Varying a nanobody against a LytTR family DNA-binding domain

The surface this nanobody covers is a patch of beta strands and connecting loops, where polar and hydrophobic side chains sit close together. It belongs to a LytTR family transcriptional regulator DNA-binding domain-containing protein from Aquirufa antheringensis. All structures and all effects of sequence changes described here are computed, and none is measured.

Target sequence: MFVKDGFLFNRMSLRIKINDILWIKGLGNYSILILKNGRTYTSSRTLKVFELLLKEHGFIRPSKFSLVNLAYVIMPSKTPVSILQLKPTLEKIPVSRRRHAEIANLLLQYNS

Starting nanobody: EVQLVESGGGLVQAGGSLRLSCVASGILVELHPMAWYRQPPGNERDWVATIGGSQTLYADSVKGRFTVSRDNAKNTLYLQMNSLEPEDTATYYCWDVTGLIWGQGTLVTVSS

Co-folded model of the target and the binder:
């Protein structure tokens, strides 16, 4: 359930703040939310659903397998942008070839 | 199967030093970003340090006092902790960022 600034899971016993989400990994019909503190949560929602829910919250889609919070992206110094690296984990998230230019433009707009 | 086993925790006086180890199996520590997190008593898990490729990153609270390193031949991640303060008291975890795998943790207690 999407609520003010976050998500509620299972009988409202778990609230996840949007700002705590590092990125979301898509795995077929479900998704894994990966938080900045290293905790993970599995959701029966697809990555498409999360992309729609988070469209106004600074998330970008570098591939069909990932939805990434721009706030945690280390700004790449070179083009084409084929990999996004995240802080604090230094995790590398691939950018699909057809999205290279689009992602590069989004990053320039976000930081310029 | 990926396993991470932390060791080296214990009781130490303020101003002292301690080196934590994380022995990995099922992965090669040089091929994955690896991180240290800590969970102070009664608090949320916090990021401490990350090593990936030739990069290292540190939380502001530990810069200059802590050093993350790895020994690829022993497949082991280290955290050298110097100038320890009571605020560093926590259970320390190593984290395989790519595999989303945590160790069991090792307790560090810093007495004043």

Residues are numbered sequentially along each chain, without an antibody numbering scheme. Each candidate makes one or more replacements in the baseline, the best design so far, and is compared with it.

Gly99Asp adds a negative charge to the binder's CDR3. The starting design has no reliable modelled placement on the target, so the glycine's contacts are unknown. Is the replacement expected to enhance or reduce affinity?

Prediction: Expected to enhance it. Asp99 makes no lasting contact with the target, so contacts do not explain the gain; it may restrain a loop that glycine leaves flexible. This candidate becomes the baseline.

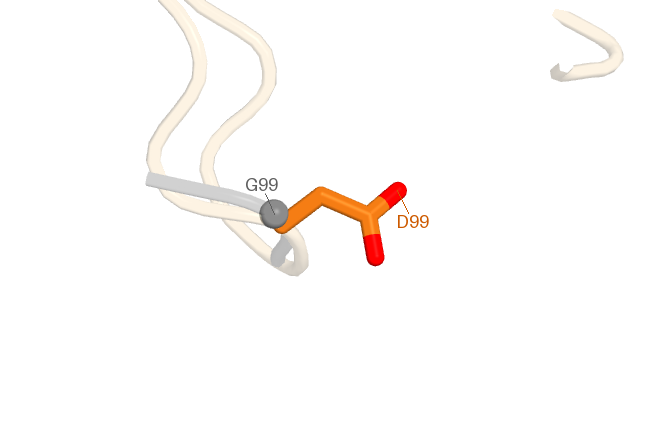
Gly99Asp, with no target residue near enough to draw; close-ups show the old side chain in gray, the new in orange and target residues in blue. Only one of the repeated predictions is pictured each time, with dashes for its possible hydrogen bonds; a bond that most other predictions lack is treated as absent in the text.

Thr50Val replaces a CDR2 threonine that hydrogen-bonds to the backbone of target Pro88 and rests against Thr89 and Leu90. After this change, does the binder hold the target more or less avidly?

Prediction: Far less avidly, it seems. The binder no longer finds a convincing position. Valine has threonine's shape without its hydroxyl, which suggests that the hydrogen bond matters. Thr50 stays.

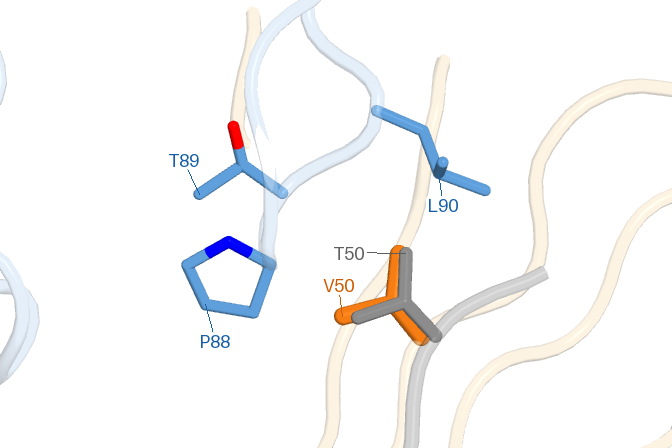
Thr50Val beside target Pro88, Thr89 and Leu90.

Val97Ile enlarges a CDR3 residue that lies against target Thr89 and Glu91. Does this candidate bind more tightly than the baseline?

Prediction: No, modelled binding is weaker, and the placement becomes uncertain. The extra carbon may crowd a spot that valine already fills. Val97 is kept.

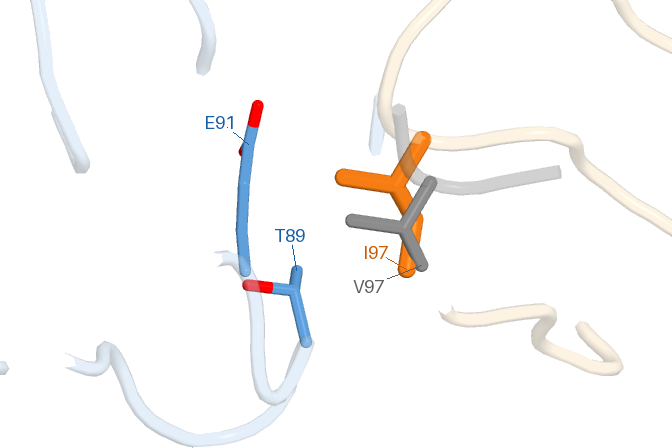
Val97Ile with target Thr89 and Glu91.

Thr50Asp puts a carboxylate where the binder's threonine bonds to the backbone of target Pro88 and touches Thr89 and Leu90. Assuming it is introduced, is binding predicted to drop?

Prediction: Yes, it is predicted to drop sharply, with no dependable arrangement of the complex. Aspartate normally cannot donate a hydrogen bond to a backbone carbonyl, and partly burying its charge is probably costly. The baseline stands.

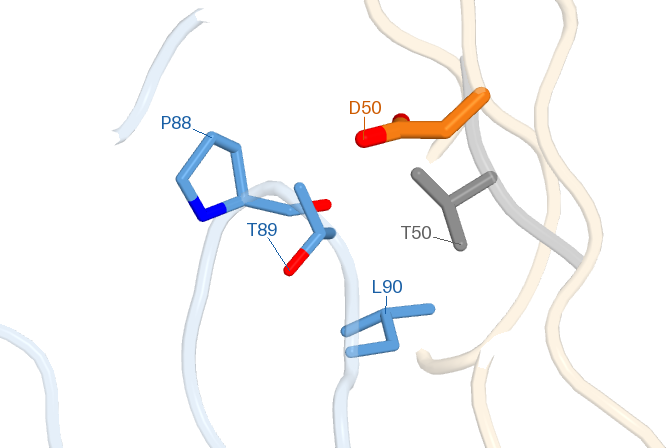
Thr50Asp next to target Pro88, Thr89 and Leu90.

Thr50Ser removes the methyl group from the same threonine, which meets target Pro88, Thr89 and Leu90. True or false: does this candidate bind less tightly than the baseline?

Prediction: False; it is computed to bind more tightly. Ser50 retains the hydrogen bond to the Pro88 backbone and the packing against Thr89 and Leu90. Since the contacts are the same, the reason is unclear, though a slimmer side chain may seat its hydroxyl more easily. Ser50 joins the baseline.

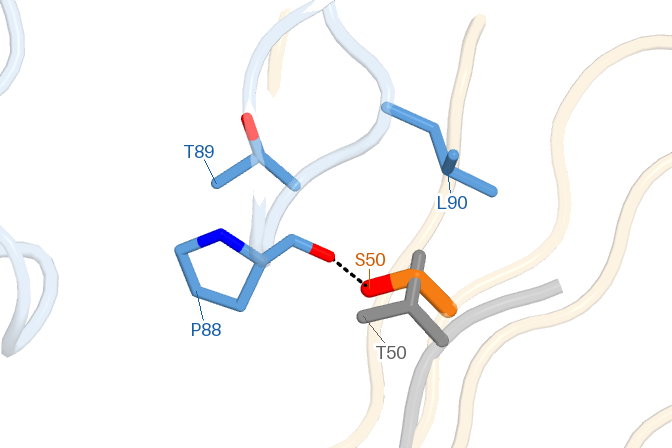
Thr50Ser with target Pro88, Thr89 and Leu90.

Leu31Asp/Gly52Asn changes two binder loops. Leu31 in CDR1 has no persistent target contact, and Gly52 in CDR2 only grazes target Leu90. Is the pair expected to enhance or reduce affinity?

Prediction: Expected to enhance it greatly. Asn52 hydrogen-bonds to the backbone of Leu90 and packs against that residue, while binder Pro33 loses its own contact with Leu90. Asp31 still makes no lasting contact. The new bond is a plausible cause, but the two replacements arrive together and neither can be credited alone. Both enter the baseline.

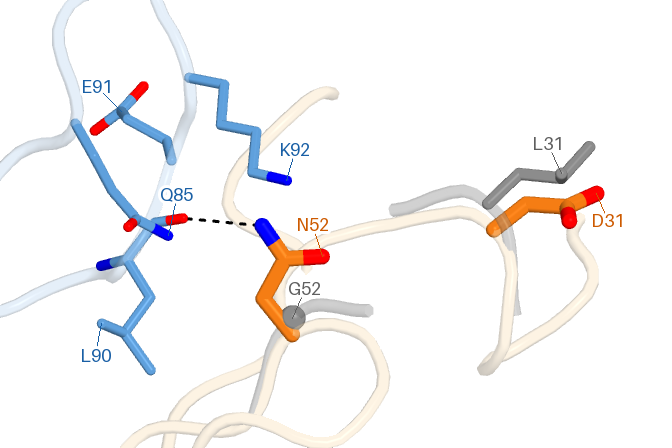
Gly52Asn and Leu31Asp, with target Gln85, Leu90, Glu91 and Lys92.

Asn52Asp/Leu57Met alters two CDR2 residues. Asn52 bonds to the backbone of target Leu90, and Leu57 nestles against Lys87, Pro88 and Leu90. Afterward, does the binder hold the target more or less avidly?

Prediction: Much less avidly, it seems. Asp52 still touches Leu90 and forms a salt bridge with target Lys92, but the backbone hydrogen bond is gone. Met57 keeps leucine's partners, and binder Pro33 and Gln55 gain contact with Leu90. The added contacts may fail to repay the lost bond, although methionine could also be responsible. Neither replacement is kept.

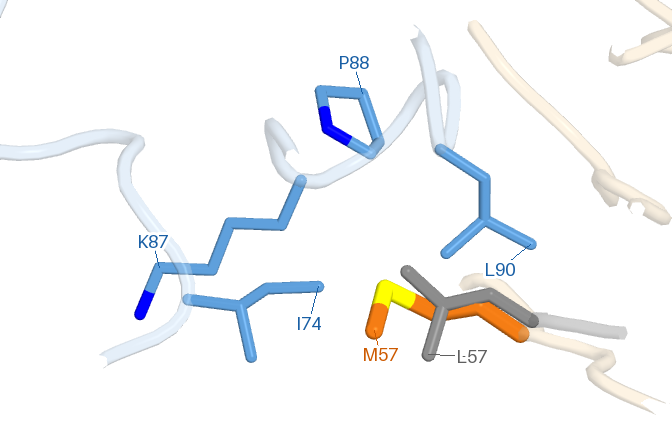
Leu57Met among target Ile74, Lys87, Pro88 and Leu90.

Leu57Phe/Leu100Pro replaces two binder leucines. Leu57 lies on target Lys87, Pro88 and Leu90, while Leu100 in CDR3 covers the strand residues Ile32, Ile34 and Thr40. Does this candidate bind more tightly than the baseline?

Prediction: No, computed binding is far weaker, and the binder has no settled position. Phenylalanine may be too bulky, or proline may bend CDR3 and give up its hydrophobic packing; the two effects cannot be separated. Both leucines remain.

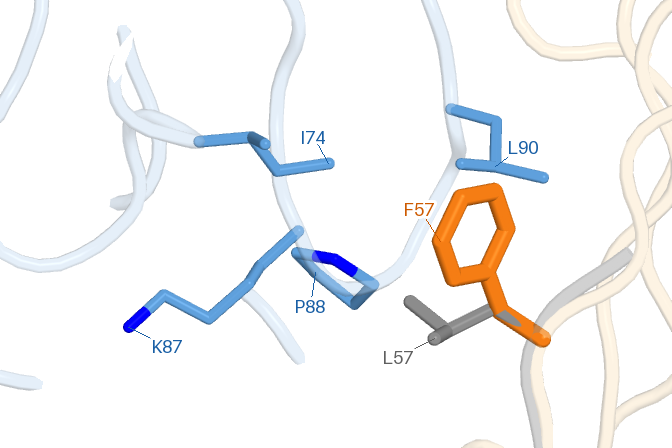
Leu57Phe, laid onto the earlier design's pose, with target Ile74, Lys87, Pro88 and Leu90.

Pro33Thr replaces the CDR1 proline that rests on target Glu91. If it is introduced, is binding predicted to drop?

Prediction: No, it is predicted to stay about level. Thr33 also rests on Glu91, while binder Asn52 loses its packing against Leu90. A similarly compact residue can apparently stand in for proline. With no clear gain, the baseline keeps Pro33.

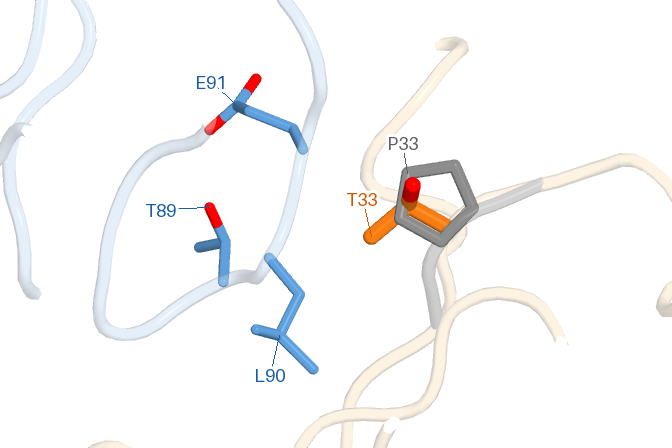
Pro33Thr near target Thr89, Leu90 and Glu91.

Leu57Gln puts a polar amide where the binder's leucine packs against target Lys87, Pro88 and Leu90. True or false: does this candidate bind less tightly than the baseline?

Prediction: True, modelled binding is weaker. Gln57 keeps contact with Leu90 alone. The nonpolar surface of Pro88 and the hydrocarbon stem of Lys87 probably suit leucine better, and Leu57 stays.

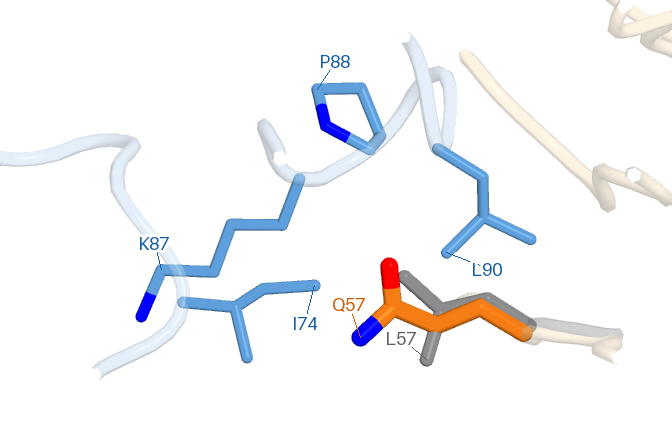
Leu57Gln with target Ile74, Lys87, Pro88 and Leu90.

Pro33His/Ile51Arg enlarges two binder residues. Pro33 sits against target Glu91, and Ile51 in CDR2 just brushes Leu90. Is the pair expected to enhance or reduce affinity?

Prediction: Expected to reduce it severely, leaving no trustworthy placement. Histidine may crowd the interface, while arginine may disturb a position that usually faces into the nanobody's own fold. Either could account for the loss, and both are discarded.

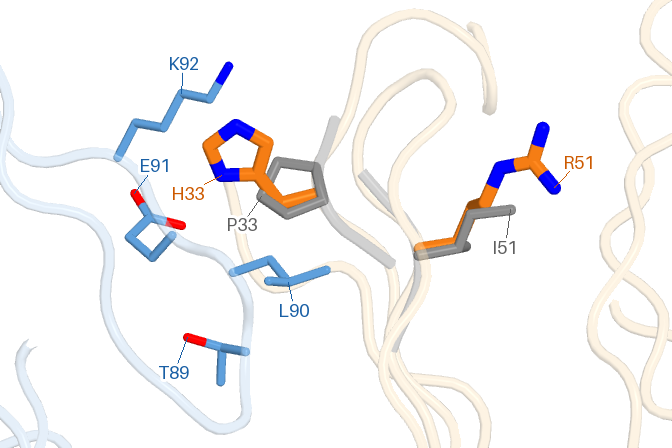
Pro33His and Ile51Arg, with target Thr89, Leu90, Glu91 and Lys92.

Pro33Asn exchanges the binder's proline, packed on target Glu91, for a small amide. After this change, does the binder hold the target more or less avidly?

Prediction: Less avidly, it seems. Asn33 gains a hydrogen bond to the backbone of target Thr89 but gives up the packing on Glu91. That packing, shared by proline and threonine, may be worth more than the new bond. Pro33 is retained.

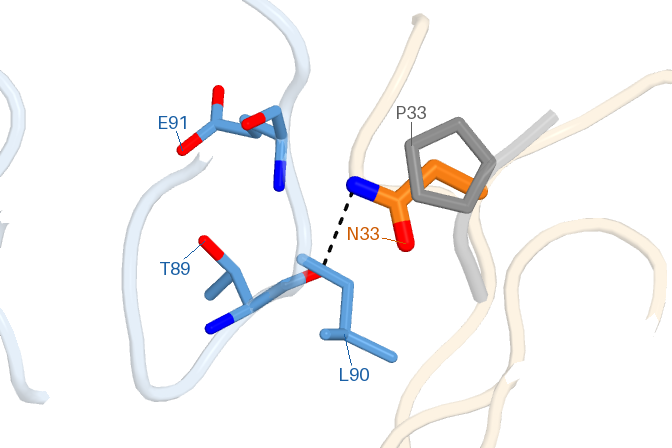
Pro33Asn beside target Thr89, Leu90 and Glu91.

Pro33Trp places a large aromatic side chain where the same proline meets target Glu91. Does this candidate bind more tightly than the baseline?

Prediction: No, binding is computed to be much weaker, and the complex has no well-defined arrangement. There is probably too little room for tryptophan here. The baseline is unchanged.

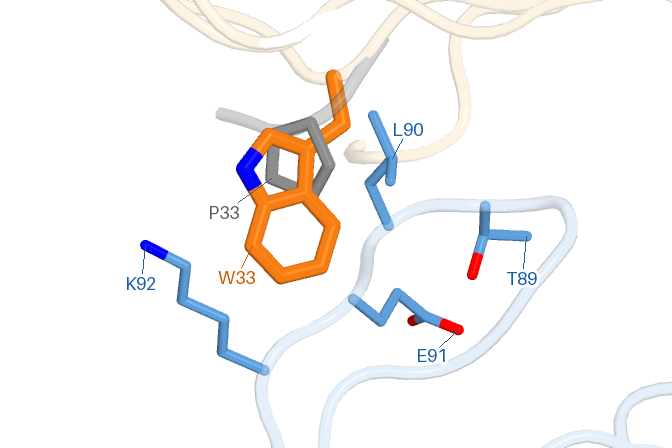
Pro33Trp with target Thr89, Leu90, Glu91 and Lys92.

Ser50Gly removes the side chain of the binder's serine, which bonds to the backbone of target Pro88 and packs against Thr89 and Leu90. Assuming it is introduced, is binding predicted to drop?

Prediction: Yes, it is predicted to drop steeply. Gly50 makes only glancing contact with Pro88 and Leu90, and the hydrogen bond disappears. Small size evidently is not enough without the hydroxyl. Ser50 stays.

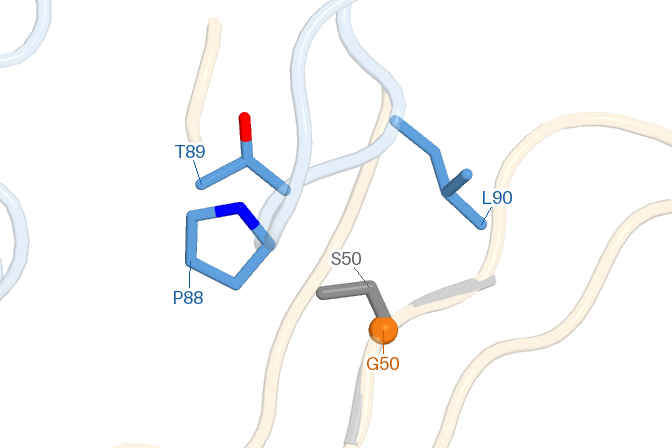
Ser50Gly near target Pro88, Thr89 and Leu90.

Ser50Arg puts a long, positive side chain in place of that serine, against target Pro88, Thr89 and Leu90. True or false: does this candidate bind less tightly than the baseline?

Prediction: True, modelled binding is far weaker, with no credible placement. Arginine can donate hydrogen bonds, but it is probably too large for so close an approach to the target's backbone. It is not adopted.

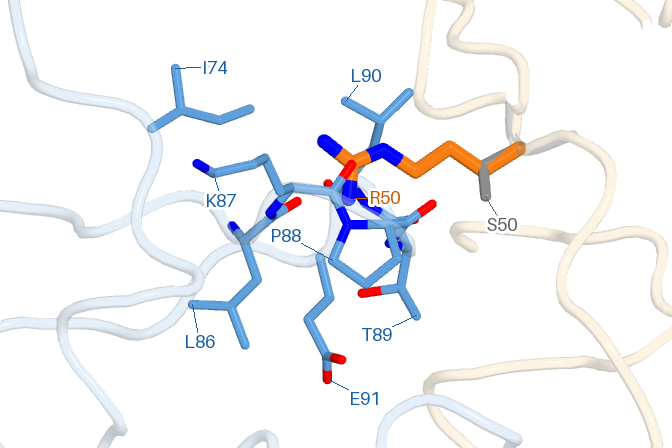
Ser50Arg, laid onto the earlier design's pose, with target Ile74 and the stretch from Leu86 to Glu91.

Asn52Leu swaps a binder amide for a hydrophobic group of similar size. Asn52 packs on target Leu90 and bonds to its backbone. Is the replacement expected to enhance or reduce affinity?

Prediction: Expected to reduce it greatly. Leu52 packs against Leu90 and Lys92 but loses the hydrogen bond. Made alone, this replacement supports the inference that the amide matters, in keeping with the Asp52 candidate. Asn52 remains.

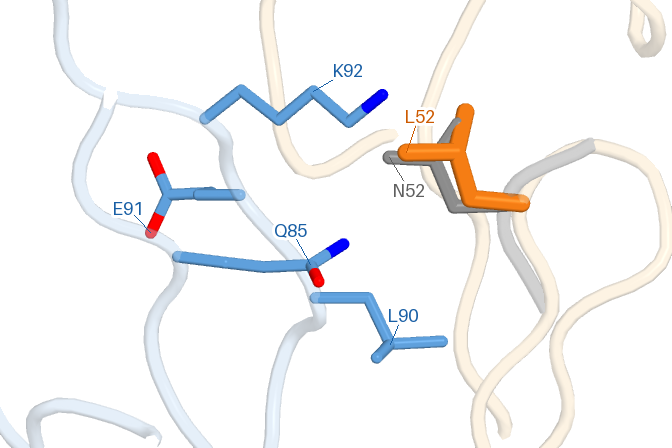
Asn52Leu with target Gln85, Leu90, Glu91 and Lys92.

The best design overall is Leu31Asp/Thr50Ser/Gly52Asn/Gly99Asp. It is predicted to bind far better than the starting nanobody, and its interface is modelled with confidence.

Final nanobody: EVQLVESGGGLVQAGGSLRLSCVASGILVEDHPMAWYRQPPGNERDWVASINGSQTLYADSVKGRFTVSRDNAKNTLYLQMNSLEPEDTATYYCWDVTDLIWGQGTLVTVSS

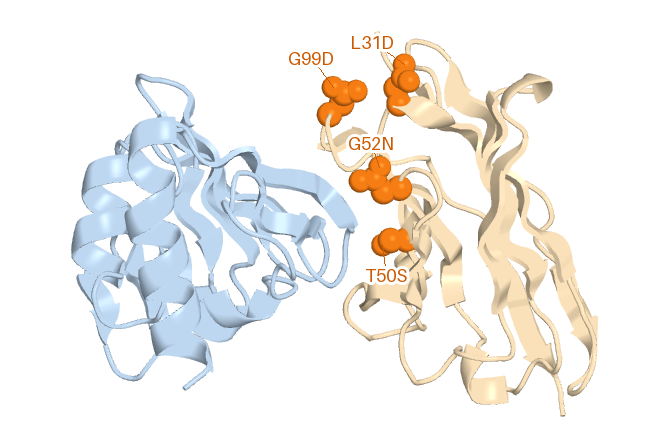
The whole final complex, with the target in pale blue, the binder in pale orange and side chains that differ from the start as orange spheres.

The predictions favor a binder that hydrogen-bonds to the target's backbone around Pro88 and Leu90. Binder position 50 does best with a small hydroxyl side chain, serine ahead of threonine, and position 52 with the neutral amide of asparagine. Around them, the predictions favor leucine at 57 against target Lys87, Pro88 and Leu90, valine at 97 against Thr89 and Glu91, and a compact proline or threonine at 33 against Glu91. Asp31 and Asp99 are carried along without lasting target contacts.

Other binder residues complete the modelled interface, though none is varied alone. Leu100 covers target Ile32, Ile34 and Thr40. Trp47 bonds to the Pro88 backbone, Gln55 to Gln85, and Tyr37 to the Lys36 backbone, while Tyr37, Trp95 and Trp102 gather around target Gly38.

The predictions disfavor charge or loss of the hydroxyl at binder position 50, extra bulk at 33 or 97, and a polar amide at 57. They also disfavor giving up the backbone hydrogen bond at 52, even in candidates that gain packing or a salt bridge.